Reading an antibody interface on NirD

The target is the nitrite reductase small subunit NirD.

Target sequence: MTVARVGDVAPGTGKAVVVGDREIALFNVDGTFYALDNTCPHQGGPLAEGWIEGTQVTCPWHAWTFKLTDGKMTLGDYASVEPFDVRVEDDQVQVSRNPRPA

Starting antibody Fv, numbered sequentially along each chain: VH: EVQLVESGGGLVQPGGSLRLSCAASGFTSKNFAASWVRQAPGKGLEWVASIFSVGGHTDYADSVKGRFTISADTSKNTAYLQMNSLRAEDTAVYYCARLENPETGTYLWGQGTLVTVSS VL: DIQMTQSPSSLSASVGDRVTITCRASQDIIVFLAWYQQKPGKAPKLLIYSATSLQSGVPSRFSGSGSGTDFTLTISSLQPEDFATYYCQQLYDAPYTFGQGTKVEIK

Every structure and outcome here comes from computation, and no affinity has been measured.

Problem: Does VL F32N+D93N make the binder–target association less stable?

Solution: Yes, it is predicted to be less stable, so the starting design remains the baseline. VL Phe32 in CDR-L1 rests against target Trp64, Met73 and Leu75, while Asp93 in CDR-L3 grazes target His42 and Gln43. A polar asparagine probably suits that greasy first patch poorly, but the mutant has no reliable pose to inspect.

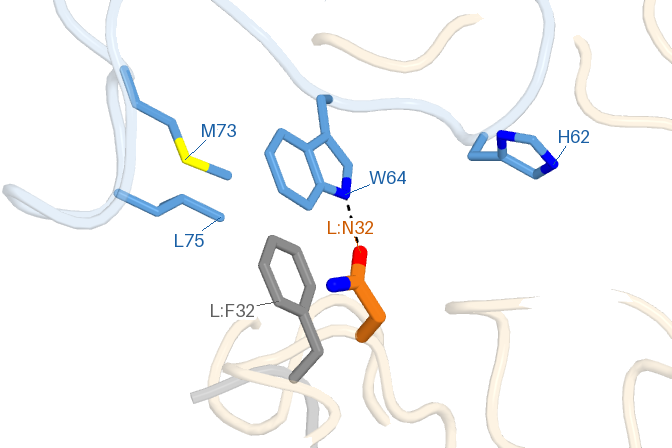
VL F32N near target Trp64, Met73 and Leu75, with the old side chain gray, the new one orange and the target blue. The close-ups each come from a single predicted structure, whose polar contacts are dashed; the text follows the consensus of the predictions, so the two can differ.

Problem: I'm worried VH S29R+E103Y might wreck binding. Should I be?

Solution: No, predicted binding is about the same, and the baseline stays. Neither residue at CDR-H1 position 29 holds a steady contact. In CDR-H3, Glu103 only brushes the target, whereas tyrosine lies against target Thr65, Met73, Thr74 and Leu75 and hydrogen-bonds to the Thr65 backbone. The extra contact brings no net gain.

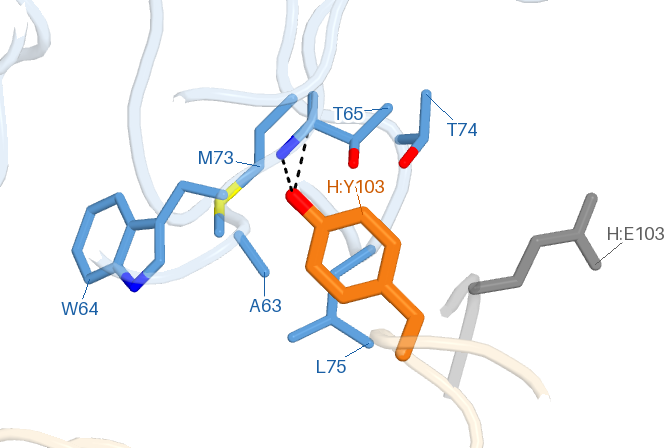
VH E103Y near target Thr65, Met73, Thr74 and Leu75, with the old binder overlaid on the new pose.

Problem: Is VL V31P+F32L favourable or unfavourable for binding?

Solution: Favourable in the prediction, and this mutant becomes the baseline. In CDR-L1, Val31 touches target Tyr78, and proline adds Leu75. Leu32 gives up phenylalanine's contact with target Met73 but keeps Trp64 and Leu75, while neighbouring VL Ile30 now reaches Leu75 too. Compact nonpolar residues seem to suit this hydrophobic patch.

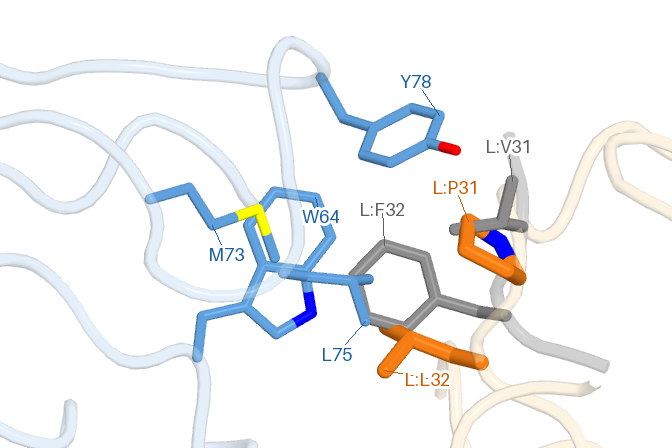
VL V31P+F32L beside target Trp64, Met73, Leu75 and Tyr78.

Problem: Does VH S29L improve recognition of the target?

Solution: Yes, predicted recognition improves, and Leu29 joins the baseline. The effect looks indirect, since this CDR-H1 serine skims target Trp51 and leucine has no steady contact. The pose shifts: VH Phe52 leaves target Pro60, both it and VH His57 meet target His62, and VH Asn101 settles against target Ala63.

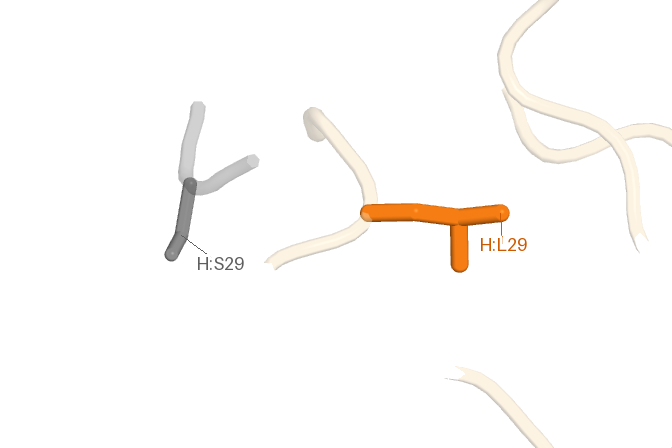
VH S29L, with the old binder overlaid on the new pose and no target residue close enough to draw.

Problem: Does VH P102L + VL I30L destabilize the association?

Solution: Yes, the modelled association is far less stable, and the mutant is dropped. In CDR-H3, Leu102 adds target Trp64 to proline's contact with Ala63, but VH Asn101 loses Ala63. In CDR-L1, Leu30 keeps target Trp64 and Tyr78 while losing isoleucine's hold on Met73 and Leu75. Either a poorer hydrophobic fit or the loss of proline's rigidity could be responsible.

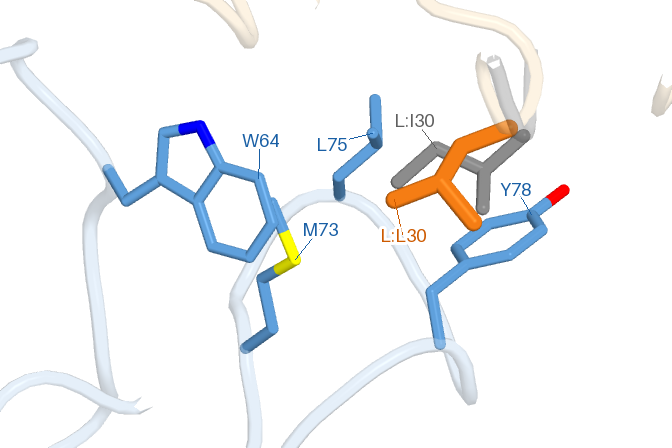
VL I30L beside target Trp64, Met73, Leu75 and Tyr78.

Problem: Should I worry that VH N101D + VL Y92A will damage binding?

Solution: Yes, binding is predicted to be much worse, so neither substitution is kept. Asn101 in CDR-H3 sits against target Ala63, which aspartate hardly reaches, perhaps because a charge is unwelcome beside a methyl group. In CDR-L3, Ala92 preserves the backbone hydrogen bond to target His42 but loses tyrosine's contact with Trp64. The two effects cannot be separated.

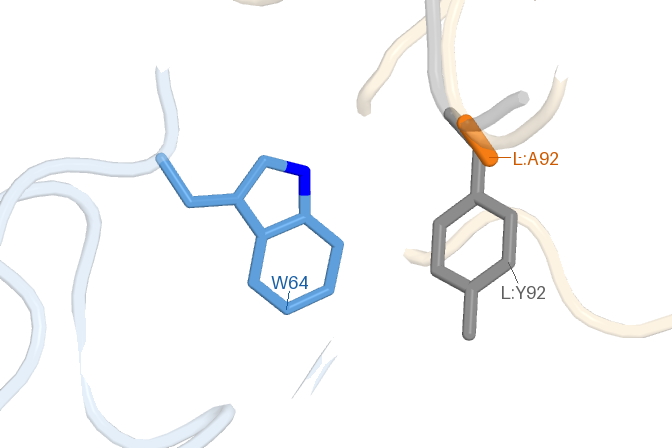
VL Y92A next to target Trp64.

Problem: Is VH H57N favourable or unfavourable for binding?

Solution: Neither; it looks neutral in the prediction, and the baseline keeps histidine. His57 in CDR-H2 touches target Trp61 and His62 and hydrogen-bonds to the latter. Asparagine loses His62 but stays against Trp61 and bonds to its backbone, so one polar interaction may be replacing another.

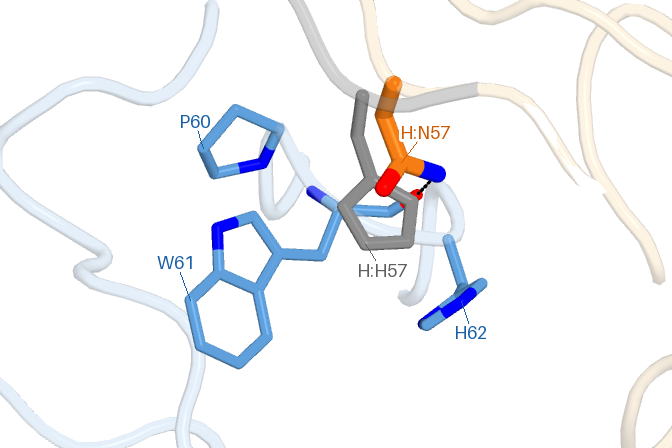
VH H57N beside target Pro60, Trp61 and His62.

Problem: Does VH L29S+H57Y give better recognition of the target?

Solution: No, computed recognition worsens, and the baseline holds. Tyr57 still touches target Trp61 and His62 but lacks histidine's hydrogen bond, and VH Asp59 loses its own bond to His62. The restored Ser29 grazes target Glu53, where leucine had no steady contact. VH Asn101 and Pro102 leave target Ala63, with Pro102 moving to Trp51 and Thr58, which suggests the earlier shift is partly undone.

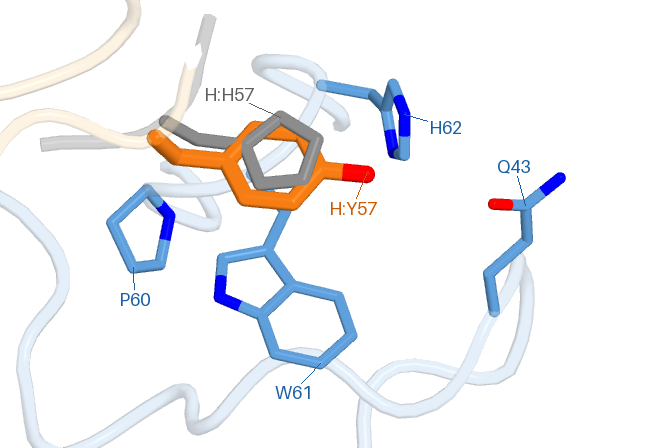
VH H57Y near target Gln43, Pro60, Trp61 and His62.

Problem: Does VH H57R + VL I30P make the complex less stable?

Solution: Yes, predicted stability falls sharply, and both are discarded. Arg57 keeps target Trp61 but trades His62 for a hydrogen bond to Gln43. Pro30 retains only target Tyr78, giving up isoleucine's contacts with Trp64, Met73 and Leu75. Uncovering that hydrophobic surface is a plausible cost, though arginine may contribute.

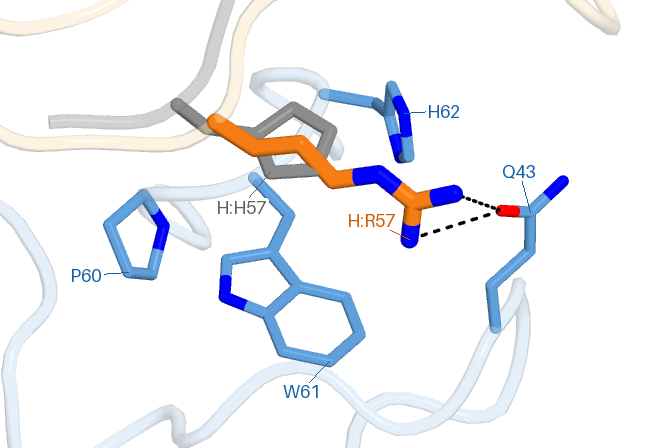
VH H57R near target Gln43, Pro60, Trp61 and His62.

Problem: I'm concerned that VH P102V + VL I30L might spoil binding. Should I be?

Solution: Yes, binding is expected to weaken, so the baseline is unchanged. Val102 keeps proline's contact with target Ala63, adds a backbone-to-backbone hydrogen bond there and reaches Trp64, while VH Phe52 regains target Pro60. Leu30 again misses target Met73 and Leu75. That recurring loss suggests isoleucine's branching fits better, although Leu30 is never tested alone.

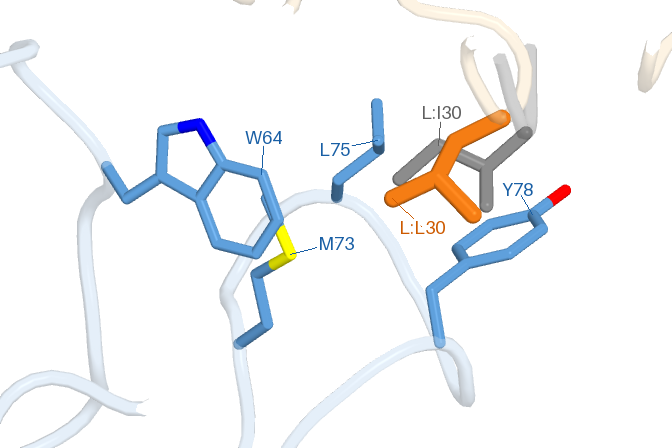
VL I30L among target Trp64, Met73, Leu75 and Tyr78.

Problem: Is VH F52V + VL Y92Q favourable or unfavourable for binding?

Solution: Favourable, according to the prediction, and this is the new baseline. In CDR-H2, Phe52 touches target His62 and Ala63, whereas the smaller valine nestles against Trp51, Pro60 and His62. Gln92 keeps the backbone bond to target His42, and VL Asp93 gains a hydrogen bond to the same residue. Glutamine loses target Trp64 just as alanine did, so that contact appears dispensable.

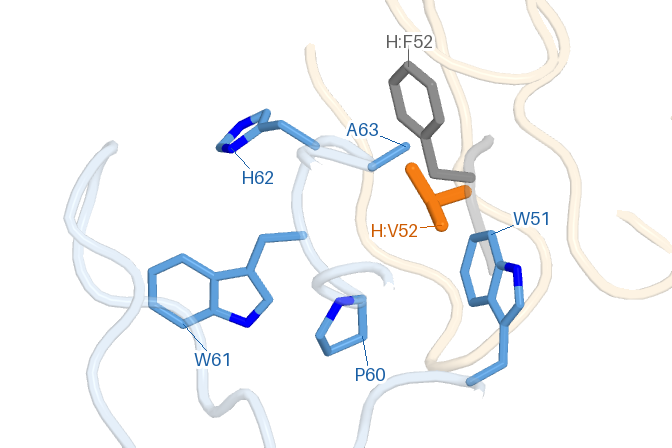
VH F52V near target Trp51, Pro60, His62 and Ala63.

Problem: Does VH H57E+E100R improve recognition?

Solution: No, modelled recognition declines, and the mutant is set aside. Glu57 stays against target Trp61 but loses His62 with no replacement hydrogen bond, and VH Val52 slips off target Pro60. In CDR-H3, Glu100 brushes target Ala63, and arginine only skims Ala63 and Glu53. A new bond from VH Asn101 to target Thr65 apparently cannot compensate.

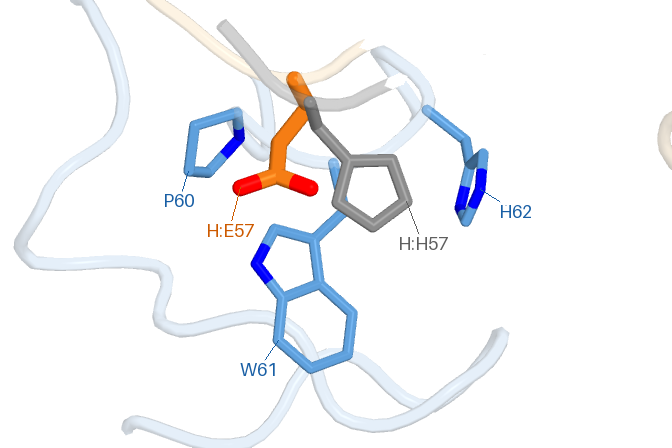
VH H57E beside target Pro60, Trp61 and His62.

Problem: Does VH V54G+E103Y make the association less stable?

Solution: Yes, computed stability drops, and the baseline stands. Val54 in CDR-H2 leans on target Trp51, which glycine scarcely reaches. Glu103 by now hydrogen-bonds to target Thr74 and the Leu75 backbone. Tyrosine exchanges those bonds for one to the Thr65 backbone and spreads onto Trp64 and Met73. Either the missing valine side chain or the lost glutamate bonds could explain the decline.

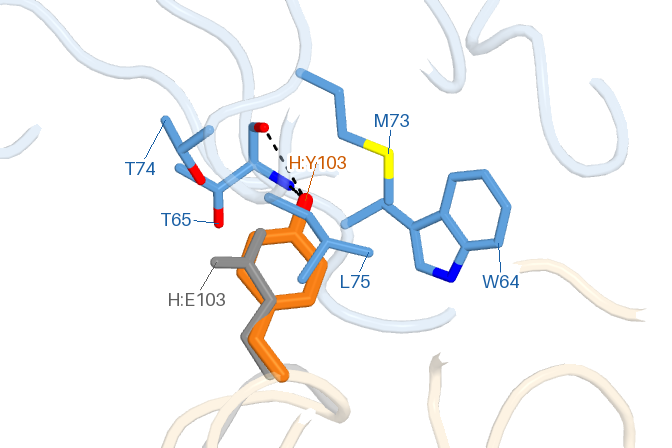
VH E103Y against target Trp64, Thr65, Met73, Thr74 and Leu75.

Problem: Should I worry about VH A33M + VL A94T hurting binding?

Solution: No, the pair is predicted to enhance it and enters the baseline. Neither alanine, in CDR-H1 or CDR-L3, has a steady target contact. The long, flexible Met33 reaches target His62, and Thr94 lightly touches the same residue. Together they may fill spare room around its ring.

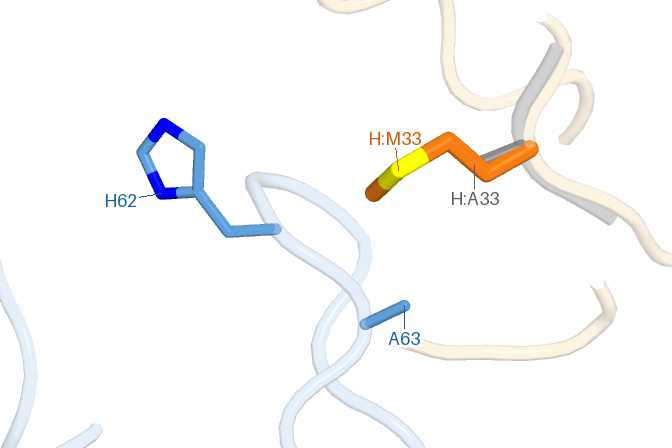
VH A33M near target His62 and Ala63.

Problem: Is VH V54F+E103W favourable or unfavourable for binding?

Solution: Unfavourable in the model, so neither is carried forward. Phe54 extends valine's contact with target Trp51 to Glu49 and Gly50. Trp103 keeps a hydrogen bond to target Thr74 and adds Trp64, Thr65 and Met73, but lacks glutamate's bond to the Leu75 backbone. VH Val52 also loses target Trp51, and VL Ile30 loses target Leu75, suggesting that the bulky rings displace their neighbours.

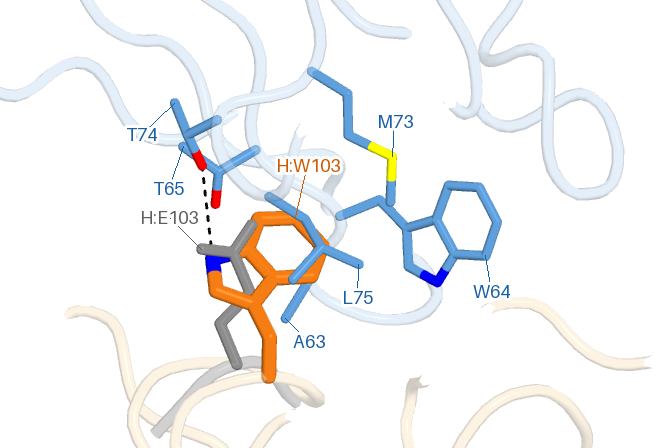
VH E103W against target Trp64, Thr65, Met73, Thr74 and Leu75.

Problem: Does VL P31V give improved recognition of the target?

Solution: No, predicted recognition is far worse, and proline stays. Both residues touch target Leu75 and Tyr78. With valine, however, VL Ile30 loses target Trp64 and Leu75, and VH Glu103 sits less snugly against target Thr74. VL Gln92 gains target Trp64 and VL Asp93 bonds to target Gln43, without rescuing the mutant. Proline probably holds CDR-L1 in a shape that positions Ile30.

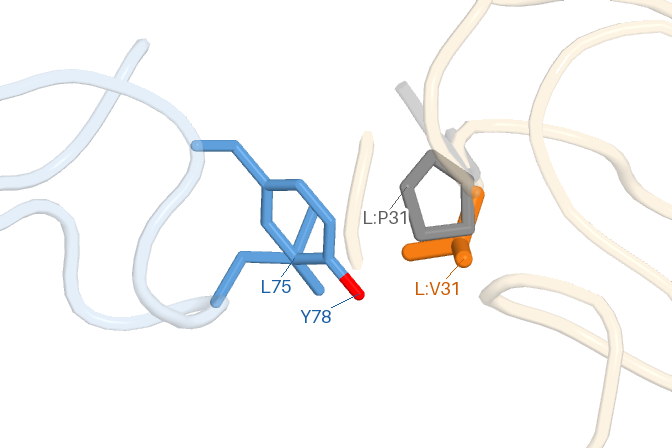
VL P31V beside target Leu75 and Tyr78.

The best design carries VH S29L+A33M+F52V and VL V31P+F32L+Y92Q+A94T. It has a confidently modelled interface and is predicted to bind far better than the start.

Final sequence: VH: EVQLVESGGGLVQPGGSLRLSCAASGFTLKNFMASWVRQAPGKGLEWVASIVSVGGHTDYADSVKGRFTISADTSKNTAYLQMNSLRAEDTAVYYCARLENPETGTYLWGQGTLVTVSS VL: DIQMTQSPSSLSASVGDRVTITCRASQDIIPLLAWYQQKPGKAPKLLIYSATSLQSGVPSRFSGSGSGTDFTLTISSLQPEDFATYYCQQLQDTPYTFGQGTKVEIK

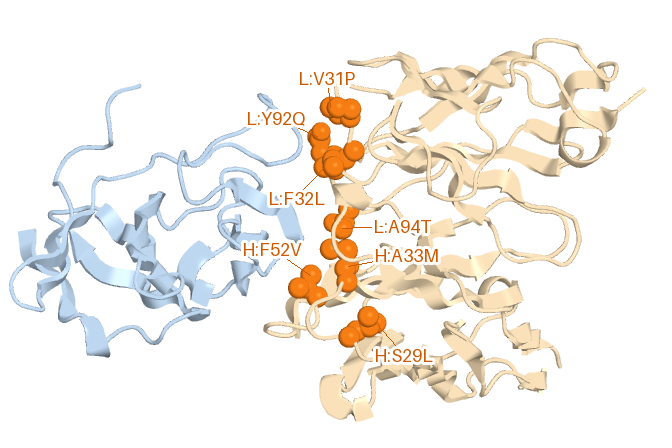
The final complex, with the target pale blue, the binder pale orange and the side chains that differ from the start as orange spheres.

The predictions favour covering the target's Trp64, Met73, Leu75 and Tyr78 with compact hydrophobic residues: VL Ile30, Pro31 and Leu32. At target Trp51 and Pro60 they favour modest nonpolar side chains, VH Val52 and Val54. Around target Trp61 and His62 they favour VH Met33, Asp59 and a hydrogen-bonding histidine or asparagine at VH 57. VH Leu29 appears to help indirectly, through the pose.

Elsewhere, the preferred arrangement has VH Asn101 and Pro102 against target Ala63, VH Glu103 bonded to target Thr74 and Leu75, and the VL Gln92 backbone and Asp93 bonded to target His42.

The clearest thing to avoid is swapping VL Pro31 for valine. With less certainty, because these substitutions come in pairs, the predictions also discourage replacing VL Ile30 or VH Pro102, making VL 32 polar, placing a charge at VH 57 or 101, and adding large rings at VH 54 or 103 simply to touch more of the target.